# Fitting an antibody to a trypanosome dynein light chain

How does a binder grip a surface where charged side chains lie among nonpolar ones? Covering nonpolar groups is usually favorable, but burying a charge strips away water that new bonds must replace. An antibody Fv faces this problem on the helices, strands and loops of the Trypanosoma dynein light chain roadblock.

Target: MTSERVESVLELITYTKGVAGAVVCNRNGEPIRDSFQDLDRNRAVAYSNMAADLARDAALLFSADESLDAVRVRSLNNEIIIKCHEEFLLVVIQELTK

Starting design: VH: QVQLQESGPGLVAPSQSLSITCTVSGFPLKYYDVNWVRQPPGKGLEWLGMINANGKTAYNSALKSRLSISKDNSKSQVFLKMNSLHTDDTARYYCAREKYYAMAYWGQGTTLTVSS VL: DIVLTQSPASLSASVGETVTITCRASGNVFTLVAWYQQKQGKSPQLLVYYASNLADGVPSRFSGSGSGTQYSLKINSLQPEDFGSYYCQHEFTTPFTFGGGTKLEIK

This is the structural model for those sequences.
Amino acid sequence: MTSERVESVLELITYTKGVAGAVVCNRNGEPIRDSFQDLDRNRAVAYSNMAADLARDAALLFSADESLDAVRVRSLNNEIIIKCHEEFLLVVIQELTK
Amino acid sequence: QVQLQESGPGLVAPSQSLSITCTVSGFPLKYYDVNWVRQPPGKGLEWLGMINANGKTAYNSALKSRLSISKDNSKSQVFLKMNSLHTDDTARYYCAREKYYAMAYWGQGTTLTVSS
Amino acid sequence: DIVLTQSPASLSASVGETVTITCRASGNVFTLVAWYQQKQGKSPQLLVYYASNLADGVPSRFSGSGSGTQYSLKINSLQPEDFGSYYCQHEFTTPFTFGGGTKLEIK
Repeated sequence: MTSERVESVLELITYTKGVAGAVVCNRNGEPIRDSFQDLDRNRAVAYSNMAADLARDAALLFSADESLDAVRVRSLNNEIIIKCHEEFLLVVIQELTK
Repeated sequence: QVQLQESGPGLVAPSQSLSITCTVSGFPLKYYDVNWVRQPPGKGLEWLGMINANGKTAYNSALKSRLSISKDNSKSQVFLKMNSLHTDDTARYYCAREKYYAMAYWGQGTTLTVSS
Repeated sequence: DIVLTQSPASLSASVGETVTITCRASGNVFTLVAWYQQKQGKSPQLLVYYASNLADGVPSRFSGSGSGTQYSLKINSLQPEDFGSYYCQHEFTTPFTFGGGTKLEIK
């Protein structure tokens, strides 16, 4: 149920134009699932750890009564979107078009 | 409930080929990674290879020239093929489903004996 | 390929003792380490994933730890059902190799 819903969301996200990949991790930065086509876990580990740190630090910008919903980080060619849920983070890596 | 079951020929002569089928139920195969592992009698576990949800494969470095893994999502089946069998390939062969980057669900395994 | 060196290869212990099994990787596996238990004649069963997380239904007397290249499985207060073989495995980069195993026997 929750696991199949995560798979369905990841499948839909990865077929979205411009998406390079996605990973779901827990709030401690431990990866649960990823959509990267490579079999090695380098990217899953790196994005999960970074997303957990960023979400934790970004939450400090807001009052204790306000839950962080998302973090969006943009570089010249890419955007990383971290969607914050109660128990997990959804990390989406998007290539920007010119 | 998640289930995996291996089926194979049992006995095969040296130099011939092996084909083992892993039939799965309780989950849609298109969303999950499946591994193959073998265990020679009285010995440890040896990872053979995997096929991910998207159909990409990786193999044991020492065996990769002889191995092929494929699947049919609509039939809920994963296939292991191994060519040029040796008596050293005698083992129990398992398929296992990934969860949390670990093999969380295992089949009961099927025994292959390679003998003249 | 990353090689996992598991020690000891065999271990004798009594019910109620605490034992530790170690797994050394030839390269960093970034806590992507799993531990499996296999009882004689049975399929392996997952005990620990991501180095320290217990799989569902695994008793709290089991614990995993480690980082980098050094990992361990600890079993507190051994029970009769804990005797069997134990394997570590990594899933950082393919091939996802296993350790050589540790056979835990009744003293």

All structures and binding effects here are computed, not measured. HC and LC mark the antibody's heavy and light chains, each numbered sequentially; residues without a prefix are the target's. Each step is compared with the parent sequence, the best design so far.

## Step 1: LC F30N + LC F92L

Q: LC F30 grazes V45. LC F92 packs against R41 and N42 and shares a backbone hydrogen bond with R41. Would this variant be preferred?

A: Yes, it is predicted to bind better, and both mutations carry forward. LC N30 hydrogen-bonds to N42, while LC L92 keeps the backbone bond and N42 packing. Trading an underused ring for a polar partner may help.

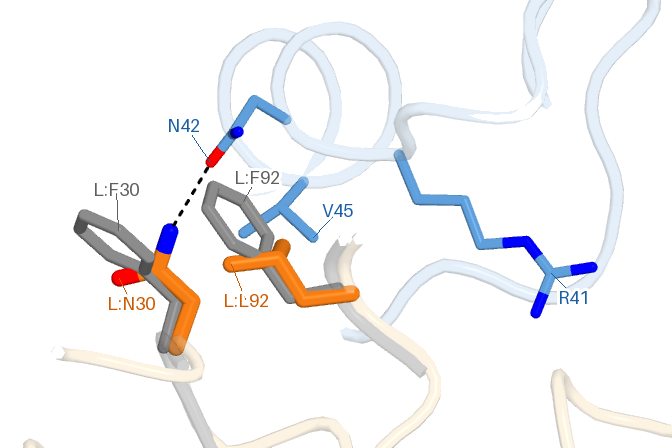
LC F92L and LC F30N near R41, N42 and V45, with old side chains gray, new ones orange and target residues blue. Here and below, any dashes link polar atoms that lie close in one sampled model; the discussion ignores those that don't recur across predictions.

## Step 2: HC N54D + HC Y101F

Q: HC N54 hydrogen-bonds to Q37. HC Y101 packs against P31, I32, R33 and R41 and hydrogen-bonds to D34's side chain and backbone. Good idea or bad for binding?

A: Bad; predicted binding drops sharply. HC D54 merely packs against Q37, and HC F101, lacking a hydroxyl, loses both D34 bonds. Either loss could contribute.

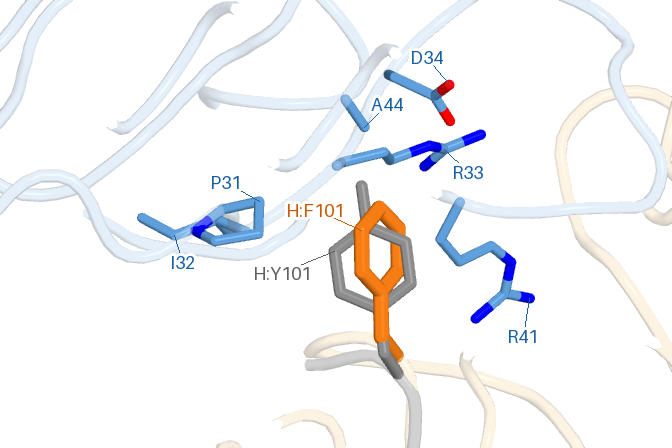
HC Y101F near P31, I32, D34 and R41.

## Step 3: LC L32G + LC F96W

Q: LC L32 packs against V45, and LC F96 against R41. How does this variant stack up?

A: Behind the parent in predicted binding. LC W96 still meets R41, but LC G32 makes no lasting contact. Uncovering V45 or accommodating the larger ring may be costly.

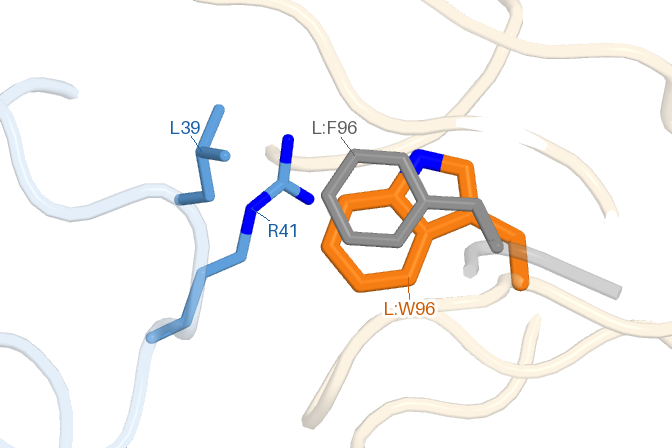
LC F96W near L39 and R41.

## Step 4: LC E91N + LC T94L

Q: LC E91 holds R41 through a salt bridge and a backbone hydrogen bond. LC T94 packs against L39 and bonds to its backbone. Does the variant bind more tightly?

A: Yes, in the prediction, and both mutations carry forward. LC N91 keeps only the backbone bond. LC L94 packs against L39, its backbone now bonding to D40. The salt bridge appears dispensable, though the contacts do not clearly explain the gain.

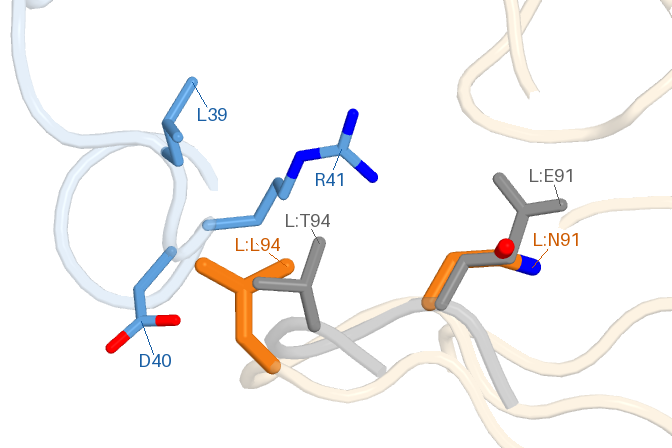
LC T94L and LC E91N near L39, D40 and R41.

## Step 5: HC Y32F + LC S52K

Q: HC Y32 rests against E7, and LC S52 brushes E30. Does this pair help, hurt or do neither?

A: It is predicted to be neutral, so the parent stays. HC F32 shifts to S3 and E4, and LC K52 forms a salt bridge with E30. Water may compete with that bridge, limiting its value.

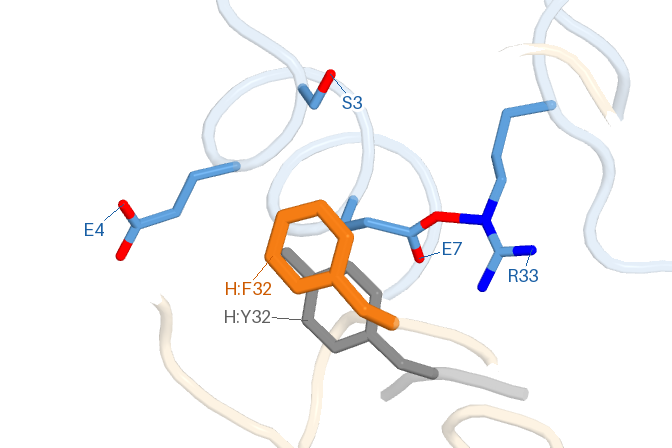
HC Y32F near S3, E4 and E7.

## Step 6: HC Y32N + LC L94S

Q: HC Y32 contacts E7, while LC L94 packs against L39 and bonds to D40 through its backbone. Is complex formation favored or disfavored?

A: Neither, by prediction. HC N32 only skims S3 and R33, and LC S94 bonds to L39's backbone. HC M50 now packs against L39, perhaps compensating for the lost leucine.

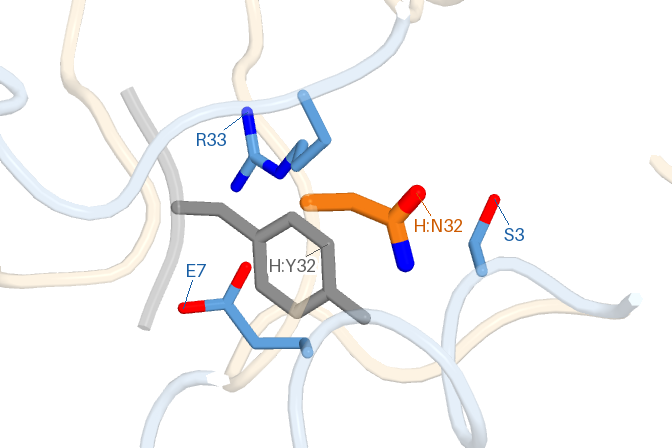
HC Y32N near S3, E7 and R33.

## Step 7: HC Y31L + HC Y101A + LC S52T

Q: HC Y31 hydrogen-bonds to E11 and R33, HC Y101 spans P31 through D34 plus R41, and LC S52 grazes E30. Would this variant be preferred?

A: No, the parent is predicted to bind far better. HC L31 loses the E11 bond but packs against E7, E11 and Y15; LC T52 has no stable contact. HC A101 reaches only R41, making the missing tyrosine the likeliest cause.

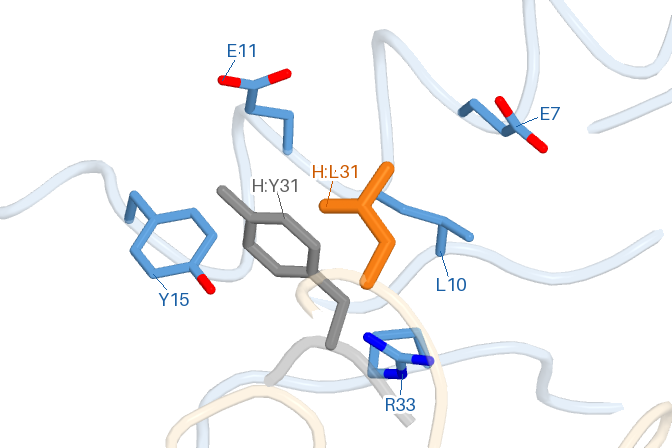
HC Y31L near E7, E11, Y15 and R33.

## Step 8: HC Y101W + LC S52R

Q: HC Y101 combines broad packing with hydrogen bonds to D34, while LC S52 hardly reaches E30. Good idea or bad?

A: Bad; computed affinity falls steeply. LC R52 forms a salt bridge with E30, but HC W101 loses the D34 bonds and the I32 and R33 packing. Aromatic bulk apparently cannot replace a well-placed hydroxyl.

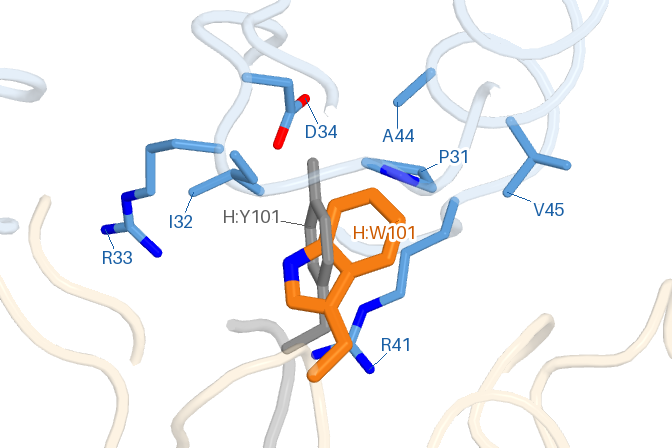
HC Y101W near P31, D34, R41 and A44.

## Step 9: HC N52L + LC T93K

Q: HC N52 lies against L39, and LC T93 against D40. How does this variant compare?

A: Roughly level in predicted binding, so the parent stays. HC L52 touches Q37 and L39. LC K93 packs against D40 without a salt bridge, so its charge may add little.

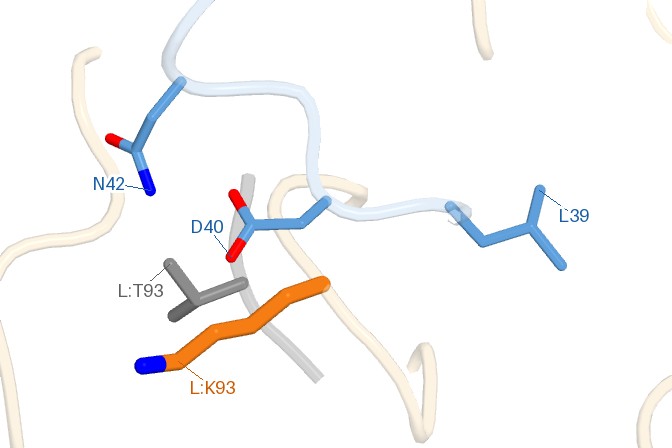
LC T93K near L39, D40 and N42.

## Step 10: HC N52L + HC K99D + HC Y100R

Q: HC N52 contacts L39, HC K99 grazes S3, and HC Y100 packs against I32. Is binding tighter?

A: Yes, it is modelled as tighter, and all three mutations carry forward. Each new residue keeps its predecessor's partner, while HC M50 gains packing against L39. Leucine suits that nonpolar neighbor, but it brought no gain in step 9, and the contacts leave this improvement unexplained.

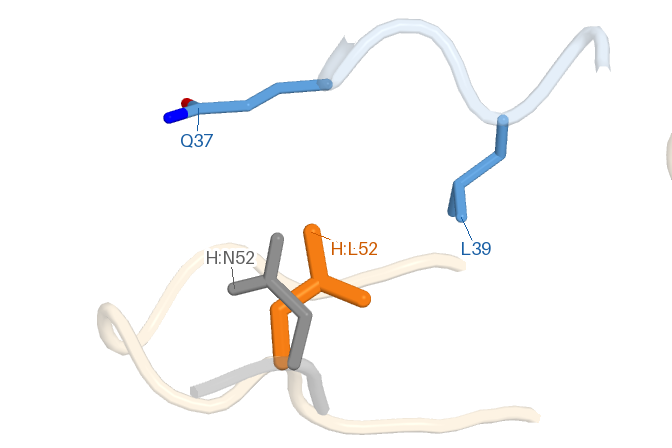
HC N52L near Q37 and L39, with the old binder laid onto the new pose.

## Step 11: HC L52Y + LC Y50V

Q: HC L52 packs against L39, and LC Y50 against E30 and P31. Does this pair help, hurt or do neither?

A: It hurts predicted binding badly. HC Y52 leaves L39 for Q37 and D38's backbone, and LC V50 loses P31. Uncovering two nonpolar residues probably costs more than the new contacts return.

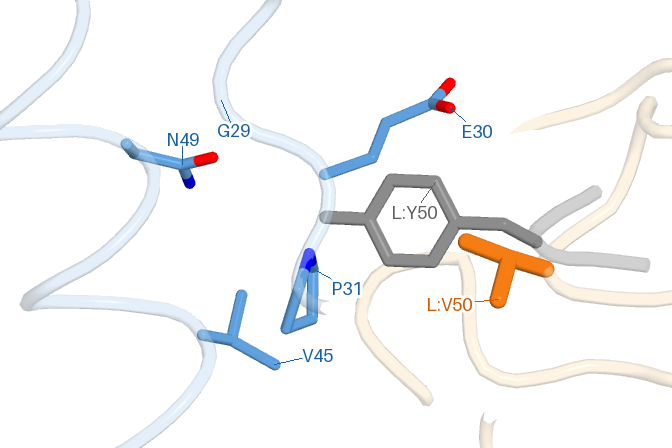
LC Y50V near E30 and P31.

## Step 12: LC N53R + LC F96E

Q: LC N53 hydrogen-bonds to E30, and LC F96 packs against L39 and R41. Is complex formation favored?

A: It is strongly disfavored in the model. LC R53 forms a salt bridge with E30 and LC E96 with R41, but L39 loses packing from LC position 96, HC M50 and HC L52. A charge may disrupt this nonpolar cluster.

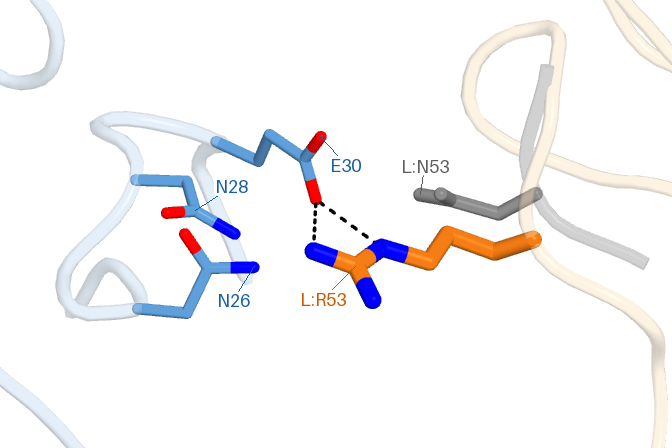
LC N53R near N26, N28 and E30.

## Step 13: HC P28Y + LC F96L

Q: HC P28 rests against E4, and LC F96 against L39 and R41. Would this variant be preferred?

A: No; neither design is predicted to bind better. HC Y28 only brushes E4, and LC L96 makes no lasting contact. The ring seems expendable when its replacement stays nonpolar.

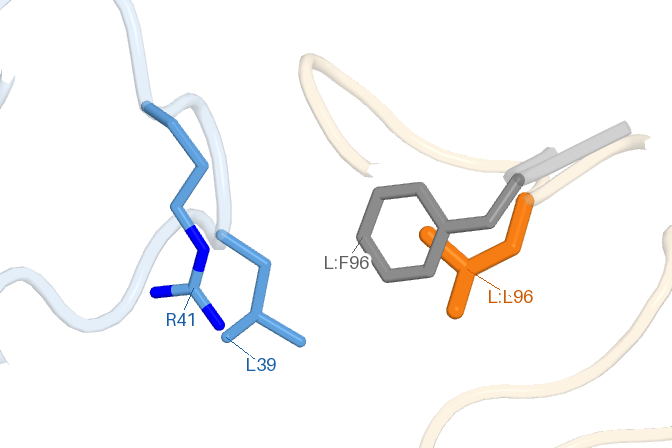
LC F96L near L39 and R41.

## Step 14: HC D33L + LC Y50R

Q: HC D33 forms a salt bridge with R33, and LC Y50 covers E30 and P31. Good idea or bad?

A: Bad; expected affinity drops sharply. HC L33 barely reaches R33 and R41. LC R50 keeps the packing and bonds to E30 and P31, but LC N53 loses its E30 bond. Losing R33's charge partner or the tyrosine ring could be responsible.

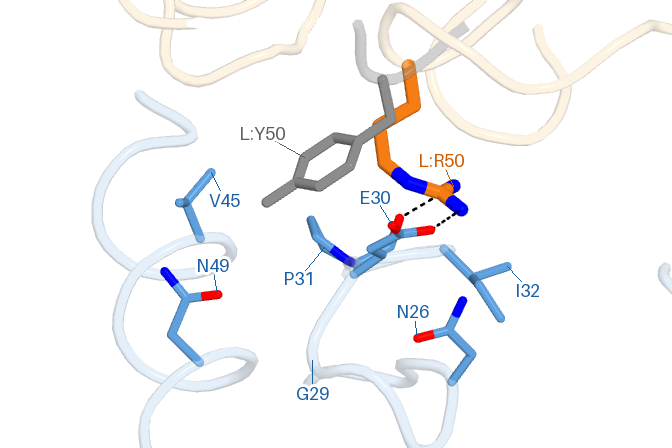
LC Y50R near E30, P31 and I32.

## Step 15: LC N53S + LC T93K

Q: LC N53 hydrogen-bonds to E30, and LC T93 touches D40. How does this variant stack up?

A: About level in predicted binding. LC S53 preserves the hydrogen bond and LC K93 the packing, which probably explains the tie.

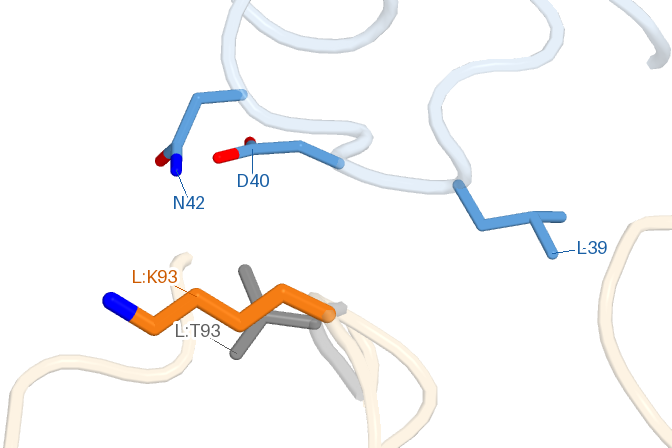
LC T93K near L39, D40 and N42.

## Step 16: HC Y32M + LC Y50R + LC L92Y

Q: HC Y32 packs against S3 and E4, LC Y50 against E30 and P31, and LC L92 against R41 and N42. Is binding tighter?

A: No, it is predicted to be much weaker. LC Y92 adds V45 packing and an N42 hydrogen bond, but HC M32 loses contact and LC R50 only skims P31 and I32. Since HC position 32 tolerated earlier changes, losing LC Y50 is the stronger suspect.

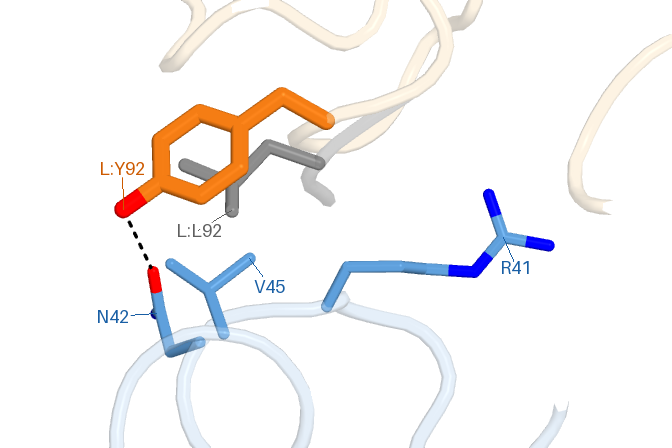
LC L92Y near R41, N42 and V45.

## Step 17: LC N91L + LC T93K + LC L94T

Q: LC N91's backbone bonds to R41, LC T93 touches D40, and LC L94 touches L39. Does this set help, hurt or do neither?

A: Its predicted effect is neutral. All three contacts survive, and LC T94 adds a backbone bond to L39. This loop may rely more on its backbone than on these side chains.

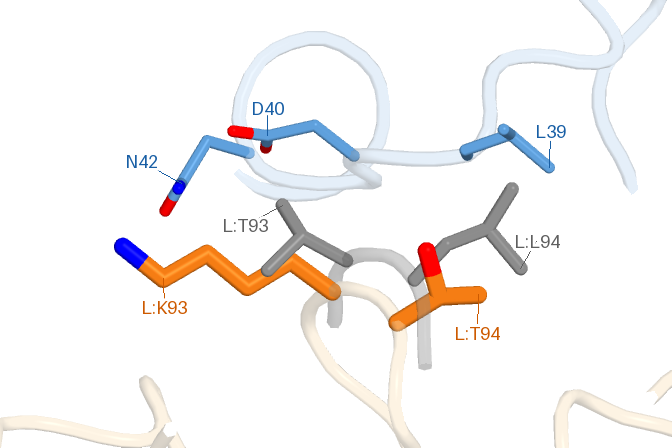
LC T93K and LC L94T near L39, D40 and N42.

## Step 18: HC R100L + LC F96E

Q: HC R100 packs against I32, and LC F96 against L39 and R41. Is complex formation favored?

A: The prediction strongly disfavors it. HC L100 keeps I32, while LC E96 again trades packing for an R41 salt bridge. That bridge probably cannot repay the cost of burying a carboxylate beside L39.

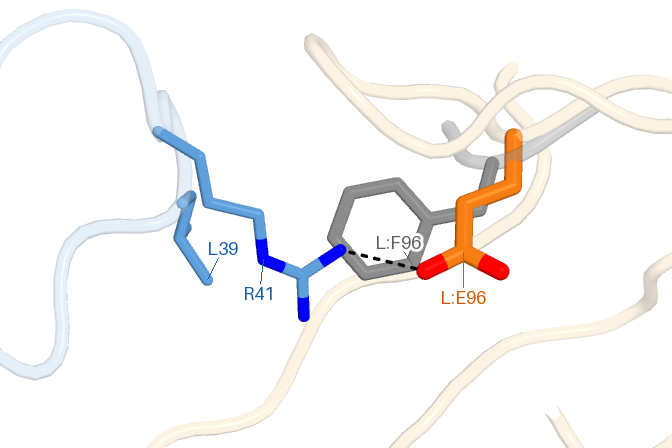
LC F96E near L39 and R41.

## The resulting design

The best design comes from step 10 and carries HC N52L + HC K99D + HC Y100R + LC F30N + LC E91N + LC F92L + LC T94L. It is predicted to bind far better than the start, with a confidently modelled interface.

Final design: VH: QVQLQESGPGLVAPSQSLSITCTVSGFPLKYYDVNWVRQPPGKGLEWLGMILANGKTAYNSALKSRLSISKDNSKSQVFLKMNSLHTDDTARYYCAREDRYAMAYWGQGTTLTVSS VL: DIVLTQSPASLSASVGETVTITCRASGNVNTLVAWYQQKQGKSPQLLVYYASNLADGVPSRFSGSGSGTQYSLKINSLQPEDFGSYYCQHNLTLPFTFGGGTKLEIK

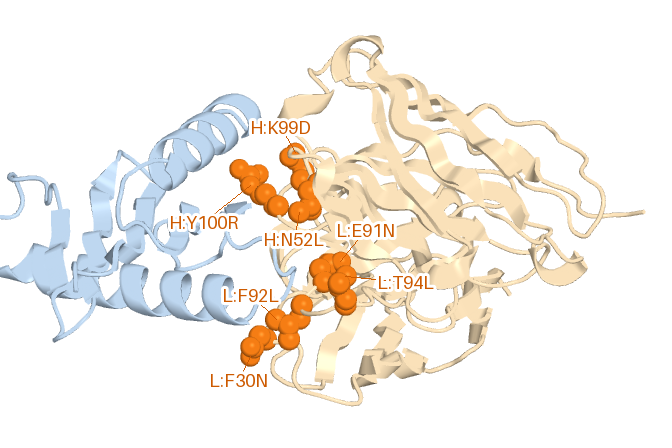
The final complex, with the target pale blue, the binder pale orange and side chains that differ from the start as orange spheres.

## What this target wants

The predictions favor tyrosine at HC 101, where the ring packs against P31, I32, R33 and R41 and the hydroxyl can bond to D34. They also favor LC Y50 over E30 and P31. Every variant replacing either tyrosine fares far worse, although other mutations always accompany the change.

Around L39, the favored design places nonpolar side chains at HC 50, HC 52, LC 94 and LC 96. LC L32 covers V45, a small polar residue at LC 53 meets E30, and LC N30 bonds to N42. HC D33 pairs with R33, while R41 is held by HC E98 and the backbones of LC 91 and LC 92. HC 32, LC 91, LC 93 and LC 94 appear tolerant of substitution.

The predictions argue against glutamate at LC 96 and against giving up tyrosine packing for charge. Added salt bridges to E30 or R41 are no guarantee of better predicted binding.